Nanobody variants against the Rothia UPF0102 protein DIS77_09290

The target is the UPF0102 protein DIS77_09290 from Rothia: MSRTLTDTTPTQVGRWGEDIALTILRCNSYAMLERNWRPHTEPGSEPIRGEIDLVMIDPEMNLVFVEVKTRSSELFGHPLEAISRDKSRKLRALAYAWSRSHDTQDYRSMRIDAVSICGKPQHFTFEHLTGVA

The starting nanobody, numbered sequentially and not by an antibody scheme, is: QVQLVESGGGVVQPGRSLRLSCAASGFSLIDAISGWYRQAPGKQRELVASILSNTGGTNYADSVKGRFTISRDNSKNTMYLQMNSLKPEDTAVYYCATRKLAVGGEPGKRHWGQGTQVTVSS

Here is the predicted structure of the unmutated complex.
Amino acid sequence: MSRTLTDTTPTQVGRWGEDIALTILRCNSYAMLERNWRPHTEPGSEPIRGEIDLVMIDPEMNLVFVEVKTRSSELFGHPLEAISRDKSRKLRALAYAWSRSHDTQDYRSMRIDAVSICGKPQHFTFEHLTGVA
Amino acid sequence: QVQLVESGGGVVQPGRSLRLSCAASGFSLIDAISGWYRQAPGKQRELVASILSNTGGTNYADSVKGRFTISRDNSKNTMYLQMNSLKPEDTAVYYCATRKLAVGGEPGKRHWGQGTQVTVSS
Repeated sequence: MSRTLTDTTPTQVGRWGEDIALTILRCNSYAMLERNWRPHTEPGSEPIRGEIDLVMIDPEMNLVFVEVKTRSSELFGHPLEAISRDKSRKLRALAYAWSRSHDTQDYRSMRIDAVSICGKPQHFTFEHLTGVA
Repeated sequence: QVQLVESGGGVVQPGRSLRLSCAASGFSLIDAISGWYRQAPGKQRELVASILSNTGGTNYADSVKGRFTISRDNSKNTMYLQMNSLKPEDTAVYYCATRKLAVGGEPGKRHWGQGTQVTVSS
């Protein structure tokens, strides 16, 4: 049974936005490596909290960590707000944790991108900012 | 079980061309991230070029951009490196490598070929 638009809880709005972001990025020749990745906490290490929404490879073989922000109530396209200093630091720590636990020899470089999706599945805006952190 | 066999290396004069081939068996390149690496005497192994089979995306080291082209033939399960305008600095053992591109999981273990010598000298 497919989900319907009447089934729009906060969790379902977030998943909807991530599905749209992934679909659009794939249409732009990105390949997905991970979704909702959380670092494994090693014994004796300070834990890194949070998750990476998407880990992608872009058309030039860059490793791209994507933060997806979904808002169901706004319909006009504001530019993505600058990621706060604390959020940027957390995203960089998560990206670094991923890269230390995976083979990265094939990739040209690494970056963190943001995607903002605002609206509803039939009527939304999509913004993609590269290199935001 | 997995085998990568490089061929096409040799001794050539500066400015000439070589084409390296990497034939895979026991492993399909179609869902793989693959590449050519090289190691010159006294240096660390470095990436020369990589290719992502499902998108066709490629990456090249700055030192080879415009001279080398990585490609694949999925029907032959073979990857290639066309090396044009060869320079003495390109002298190295060239290795092919491949691994599965894991979606939603850990990437597969990287498999390496045995290497093929390329020597560029007068």

All structures and changes in binding described here come from computation, not from experiment.

The first candidate, T55S in the binder's CDR2, leaves predicted binding about the same. Thr55 only grazes the target's Ser29 and Ala31, while the smaller serine settles against target Pro59. The threonine methyl group seems to matter little here, and the starting sequence remains the working design.

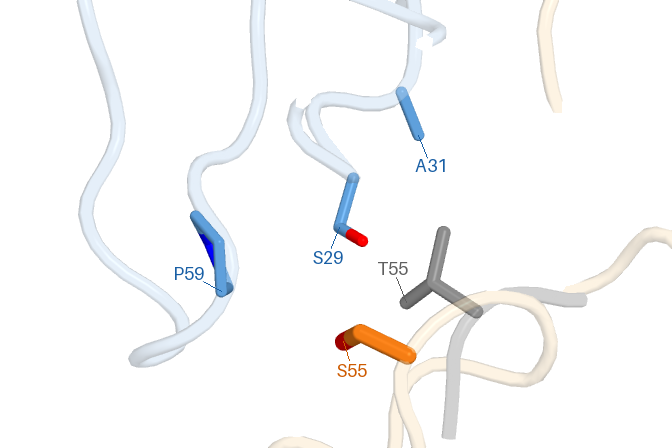
T55S is shown with the old side chain in gray, the new one in orange, and target Ser29, Ala31 and Pro59 in blue. Dashes in these pictures mark polar contacts in a single prediction; only those that persist from model to model count as bonds in the text.

At the same position, T55F is predicted to weaken binding. The ring rests on target Ser29, but the binder's framework residue Leu47 loses its contact with target Asp106. A bulky group at this edge may disturb how the rest of the nanobody sits, and Thr55 stays.

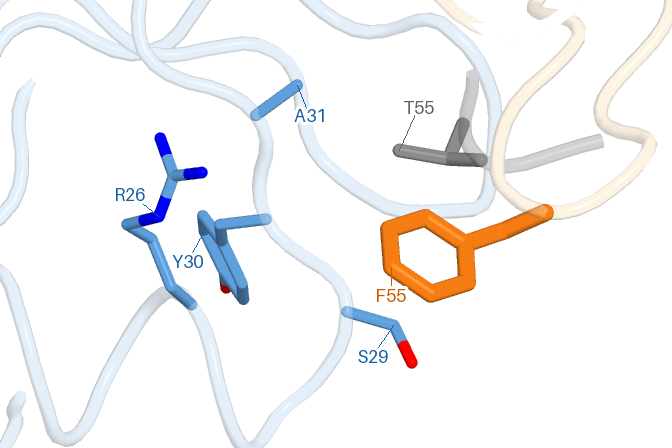
T55F is shown with target Arg26, Ser29, Tyr30 and Ala31.

The CDR3 substitution A102V is predicted to strengthen binding. Alanine hardly reaches Leu33 on a target strand, whereas valine packs against it, a hydrophobic pairing that plausibly explains the gain. Binder Asn59 also picks up a hydrogen bond to the backbone of target Asp106. This candidate becomes the working design.

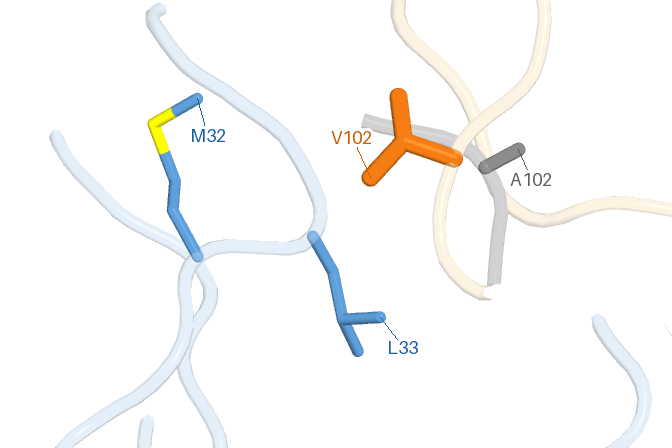
A102V appears beside target Met32 and Leu33.

With L101F, one residue earlier in CDR3, predicted binding is stronger. Leucine touches target Leu33, and phenylalanine keeps that contact while also reaching Ala31 and Ile57. The broad, nonpolar ring probably covers these strand residues more fully. Phe101 joins Val102 in the working design.

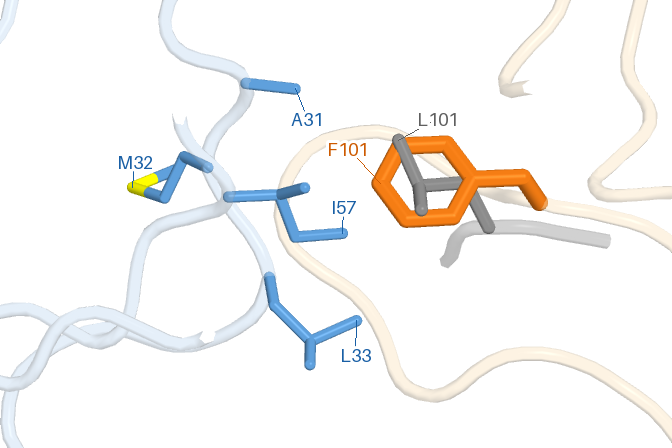
L101F is shown with target Ala31, Met32, Leu33 and Ile57.

A candidate combining L52V, T58L and N59K in CDR2 is predicted to bind far more weakly. In the working design, Leu52 lies against target Ile57 and Met61, Asn59 meets target Met61 and Arg108, and Thr58 is peripheral. The candidate cannot be placed reliably on the target. Shortening Leu52 or bringing a lysine near Arg108 could be responsible, but the effects cannot be separated.

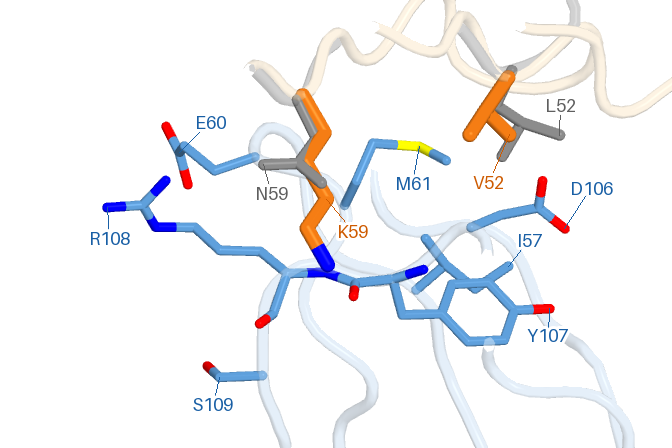
N59K and L52V are laid onto the earlier pose, near target Ile57, Met61 and Arg108.

The calculation strongly disfavors N59M, P107D and R110T together. They alter the binder's contacts with target Met61 and Arg108 (from Asn59) and Leu33 (from Pro107), and remove the salt bridges from Arg110 to target Asp103 and Asp106. No dependable complex emerges. Losing a positive charge and adding a negative one in CDR3 likely suits this acidic loop poorly.

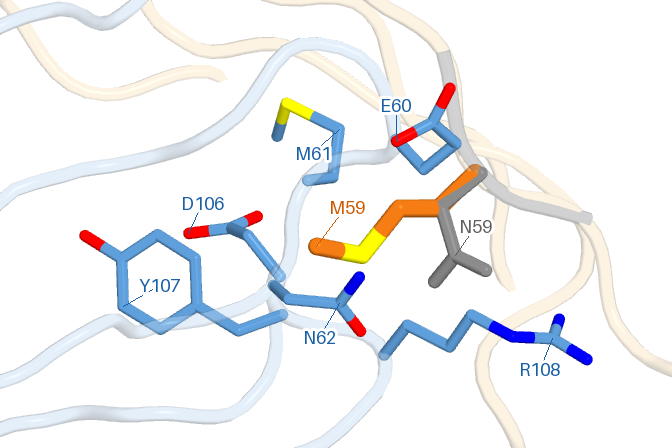
N59M is overlaid on the earlier pose, with target Met61, Asp106, Tyr107 and Arg108.

On its own, L52F in CDR2 makes predicted binding much weaker. Phenylalanine retains leucine's contacts with target Ile57 and Met61 and adds Ala31, but the nanobody shifts and its Ile33 comes away from Met61. The ring appears too large for the space, so touching more of the target does not make it a better fit.

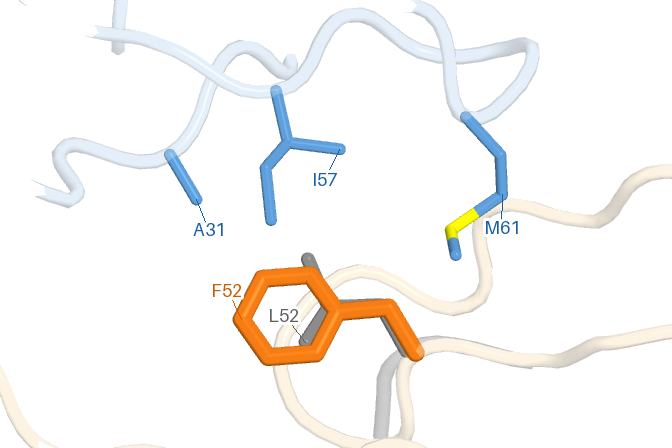
L52F is shown among target Ala31, Ile57 and Met61.

G57R, also in CDR2, is expected to hurt binding considerably. The glycine sits at the fringe of target Pro59 and Met61. Arginine leans on Pro59, and binder Asn59 gains a hydrogen bond to target Arg108, but binder Leu52 loses target Ile57. Glycine may allow a loop shape that keeps Leu52 seated, and it is retained.

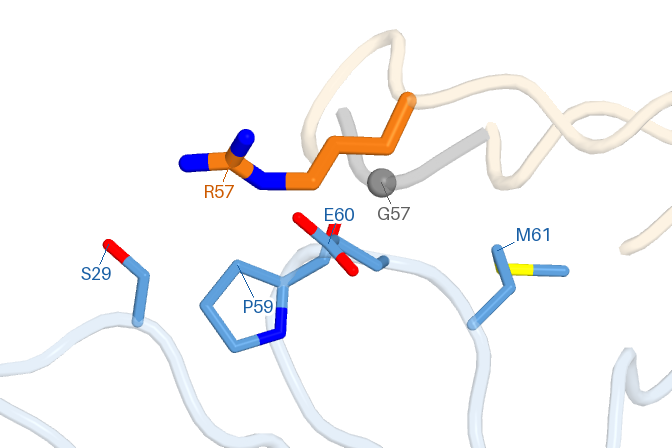
G57R appears with target Ser29, Pro59, Glu60 and Met61.

The next candidate carries A32S, T55G and V102A, one in each CDR, and is predicted to bind more weakly. Binder position 32 has no lasting contact before or after, and Gly55 gives up threonine's faint ones. Val102 by now only brushes target Met32, whereas Ala102 packs against Met32 and Leu33 and makes backbone hydrogen bonds to target Arg26 and Met32. However, salt bridges disappear between binder Arg99 and target Asp106, and between binder Arg110 and target Asp103. These losses, or a floppier CDR2, may outweigh the gains. The working design is unchanged.

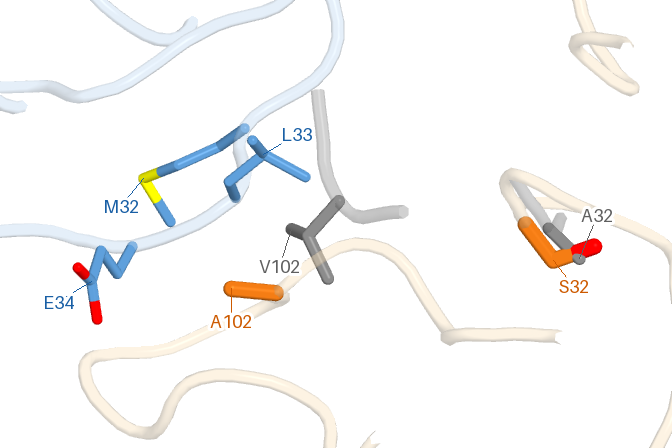
V102A and A32S are shown with the old binder laid onto the new pose, alongside target Met32, Leu33 and Glu34.

R99T in CDR3 is predicted to weaken binding greatly. Arg99 forms salt bridges with target Asp103 and Asp106 and a hydrogen bond to the Asp103 backbone. Threonine has neither the reach nor the charge to replace it, which probably explains why the candidate finds no convincing position on the target.

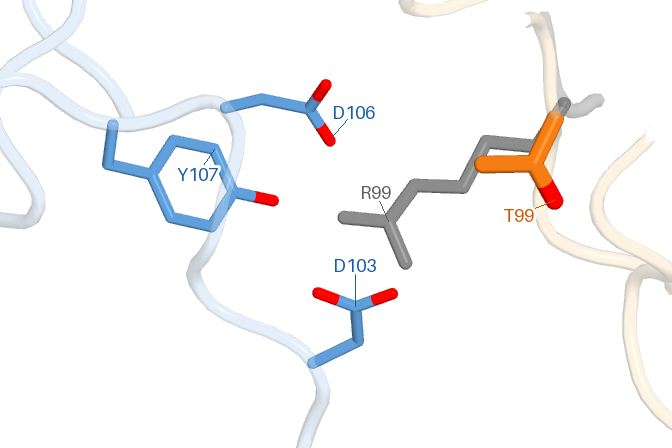
R99T is laid onto the earlier pose, beside target Asp103, Asp106 and Tyr107.

With I33V, K100L and V102A, the nanobody is predicted to bind more tightly. In CDR1, Val33 keeps isoleucine's contacts with target Met61 and Asp106 and exchanges Tyr107 for Ile57. Binder position 100 makes no consistent contact as lysine or leucine. Ala102 again replaces valine's glancing touch with packing on target Met32 and Leu33 and backbone hydrogen bonds to Arg26 and Met32. Binder Leu47 and Asn59 gain hydrogen bonds to target Gln105, although Arg99 loses its salt bridge to target Asp106. Since V102A also occurs in a disfavored candidate, the credit belongs to the combination, and all three substitutions enter the working design.

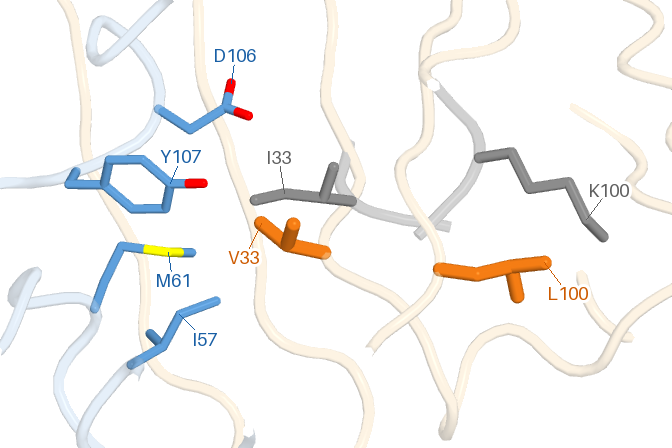
I33V and K100L are shown with target Ile57, Met61, Asp106 and Tyr107.

V103I in CDR3 makes no appreciable difference to predicted binding. Both residues hydrogen-bond to Arg26, on a target helix, through their backbone, so an extra side-chain carbon would have little to contribute. Val103 stays.

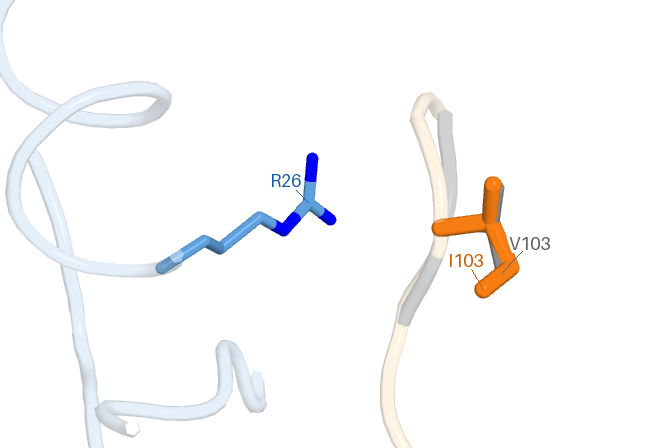
V103I appears next to target Arg26.

Predicted binding is far weaker when T55M and T58E in CDR2 accompany F101Y in CDR3. In the working design, Thr55 now packs against target Pro59 and hydrogen-bonds to its backbone, Thr58 skirts target Glu60, Met61 and Arg108, and Phe101 covers target Ala31 and Ile57. The candidate has no trustworthy pose. Possible causes include the loss of threonine's hydroxyl at 55, a negative charge near Glu60, and a tyrosine hydroxyl on a nonpolar surface.

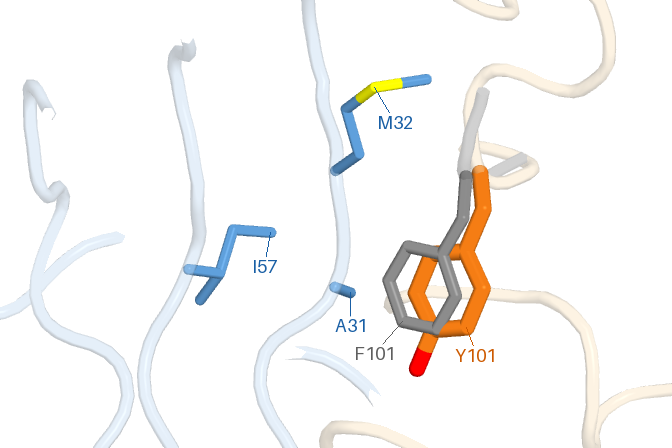
F101Y is shown with target Ala31, Met32 and Ile57.

The single CDR2 substitution T58V is essentially neutral in the calculation. Where threonine makes only marginal contacts, valine forms a backbone hydrogen bond to target Arg108, with no evident benefit. The two side chains are similar in shape, and the hydroxyl appears dispensable. The working design keeps Thr58.

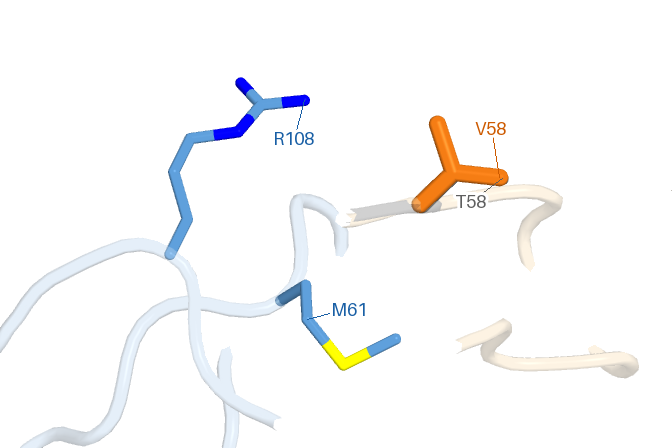
T58V appears beside target Met61 and Arg108.

A candidate with G104W in CDR3 is predicted to bind much more weakly. Gly104 has no persistent target contact in the working design, and the tryptophan version cannot be positioned with confidence, so contacts do not explain the result. The loop may need glycine's backbone freedom, or may lack room for so large a ring.

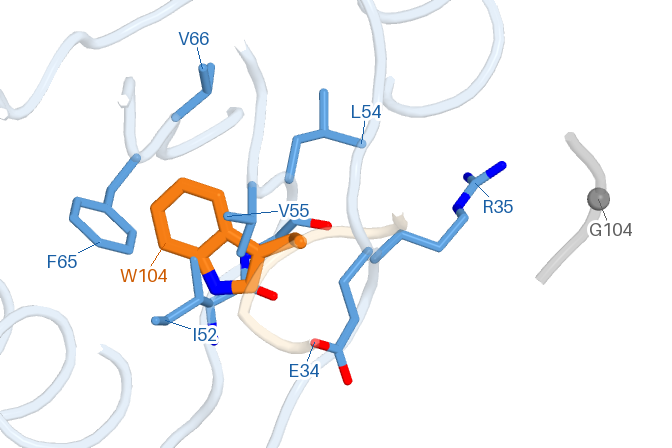
G104W is overlaid on the earlier pose, with target residues including Glu34, Arg35, Asp53 and Val55.

T55F, now made in the current working design, is expected to hurt binding. The ring again lies on target Ser29, giving up threonine's hydrogen bond and packing at Pro59. Binder Val33 also loses target Asp106, and Phe101 loses target Ile57. The same outcome in two backgrounds suggests that this CDR2 position accommodates a ring poorly.

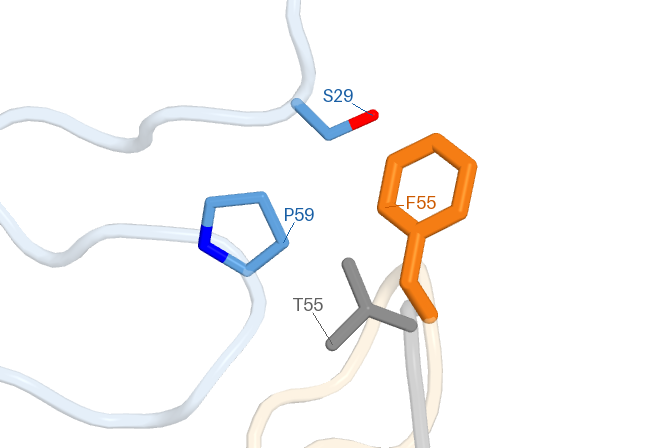
T55F is shown with target Ser29 and Pro59.

Together, T55L, N59K and P107V are strongly disfavored by the calculation. Leu55 touches target Ser29 and Pro59 but lacks threonine's hydrogen bond. Lys59 preserves asparagine's hydrogen bonds to the backbone of target Gln105 and Tyr107, loses the one to Asp106, and brings a positive charge beside Arg108. Val107 adds target Leu33 to proline's contact with Glu34. Binder Val33 and Leu47 both come off Asp106, so a looser hold on that residue may be the cost, though no single substitution can be blamed.

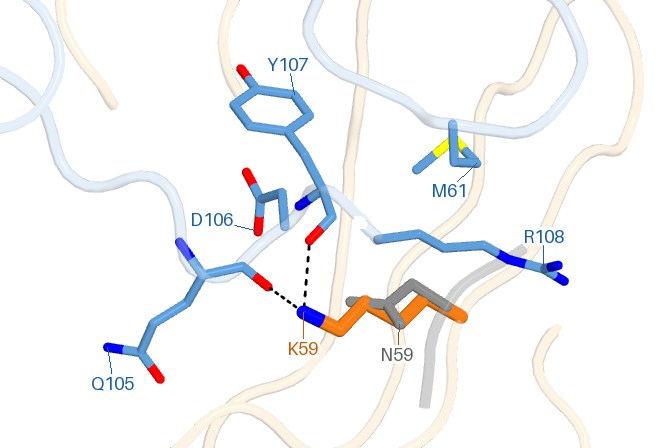
N59K is shown with target Met61, Gln105, Asp106, Tyr107 and Arg108.

Combining V33T, I51V and R110H, one in each CDR, is predicted to weaken binding sharply. Beforehand, Val33 packs against target Ile57, Met61 and Asp106, Ile51 scarcely meets Met61, and Arg110 forms a salt bridge with Asp106. The new complex is too uncertain to read. A polar group at position 33 and a shorter, mostly uncharged histidine at 110 are both plausible liabilities.

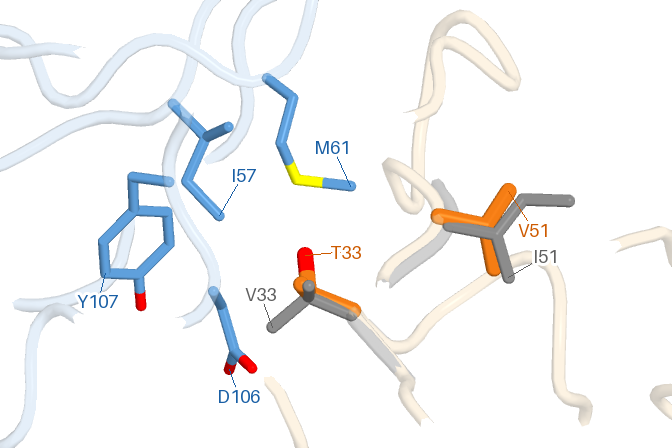
V33T and I51V are laid onto the earlier pose, near target Ile57, Met61, Asp106 and Tyr107.

The best design of the series differs from the start by I33V, K100L and L101F, with position 102 back at alanine. It is predicted to bind far more tightly than the starting nanobody, and its interface is modelled with confidence. Its sequence is: QVQLVESGGGVVQPGRSLRLSCAASGFSLIDAVSGWYRQAPGKQRELVASILSNTGGTNYADSVKGRFTISRDNSKNTMYLQMNSLKPEDTAVYYCATRLFAVGGEPGKRHWGQGTQVTVSS

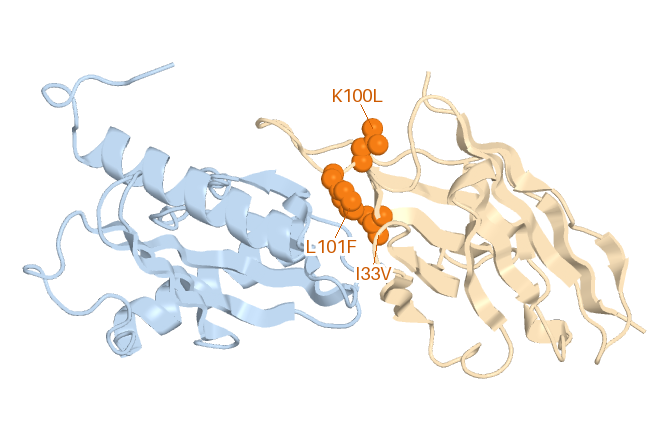
The final complex shows the target in pale blue and the binder in pale orange, with side chains that differ from the start as orange spheres.

The predictions favor a binder that covers the target's Ala31, Leu33, Ile57 and Met61 with nonpolar side chains of well-matched size. Phenylalanine does better than leucine at binder position 101, while leucine does much better than phenylalanine at 52. Val33 and Ala102 complete this surface, and the backbone at 102 and 103 bonds to target Arg26. Val33, Leu100 and Ala102 are supported only as a set, and valine is the better residue at 102 in the starting background.

Along the target loop from Asp103 to Arg108, the calculation favors positive charge facing the aspartates and hydrogen bonds to the backbone. Binder Tyr37, Leu47, Ser50 and Asn59 hold this loop, and Arg110 pairs with target Asp106. Every candidate that replaces Asn59 or Arg110 is strongly disfavored, though each carries other substitutions too. Arg99 is worth keeping because threonine there is very costly in an earlier working design, even though it is not among the final design's steady contacts.

Near target Pro59, the predictions favor a small hydroxyl-bearing residue at binder position 55, with serine matching threonine in the starting design. T58V and V103I are tolerated without gain. The substitutions to avoid are bulky replacements for Thr55, Gly57 or Gly104, a ring at position 52, and those that strip CDR3 of its arginines.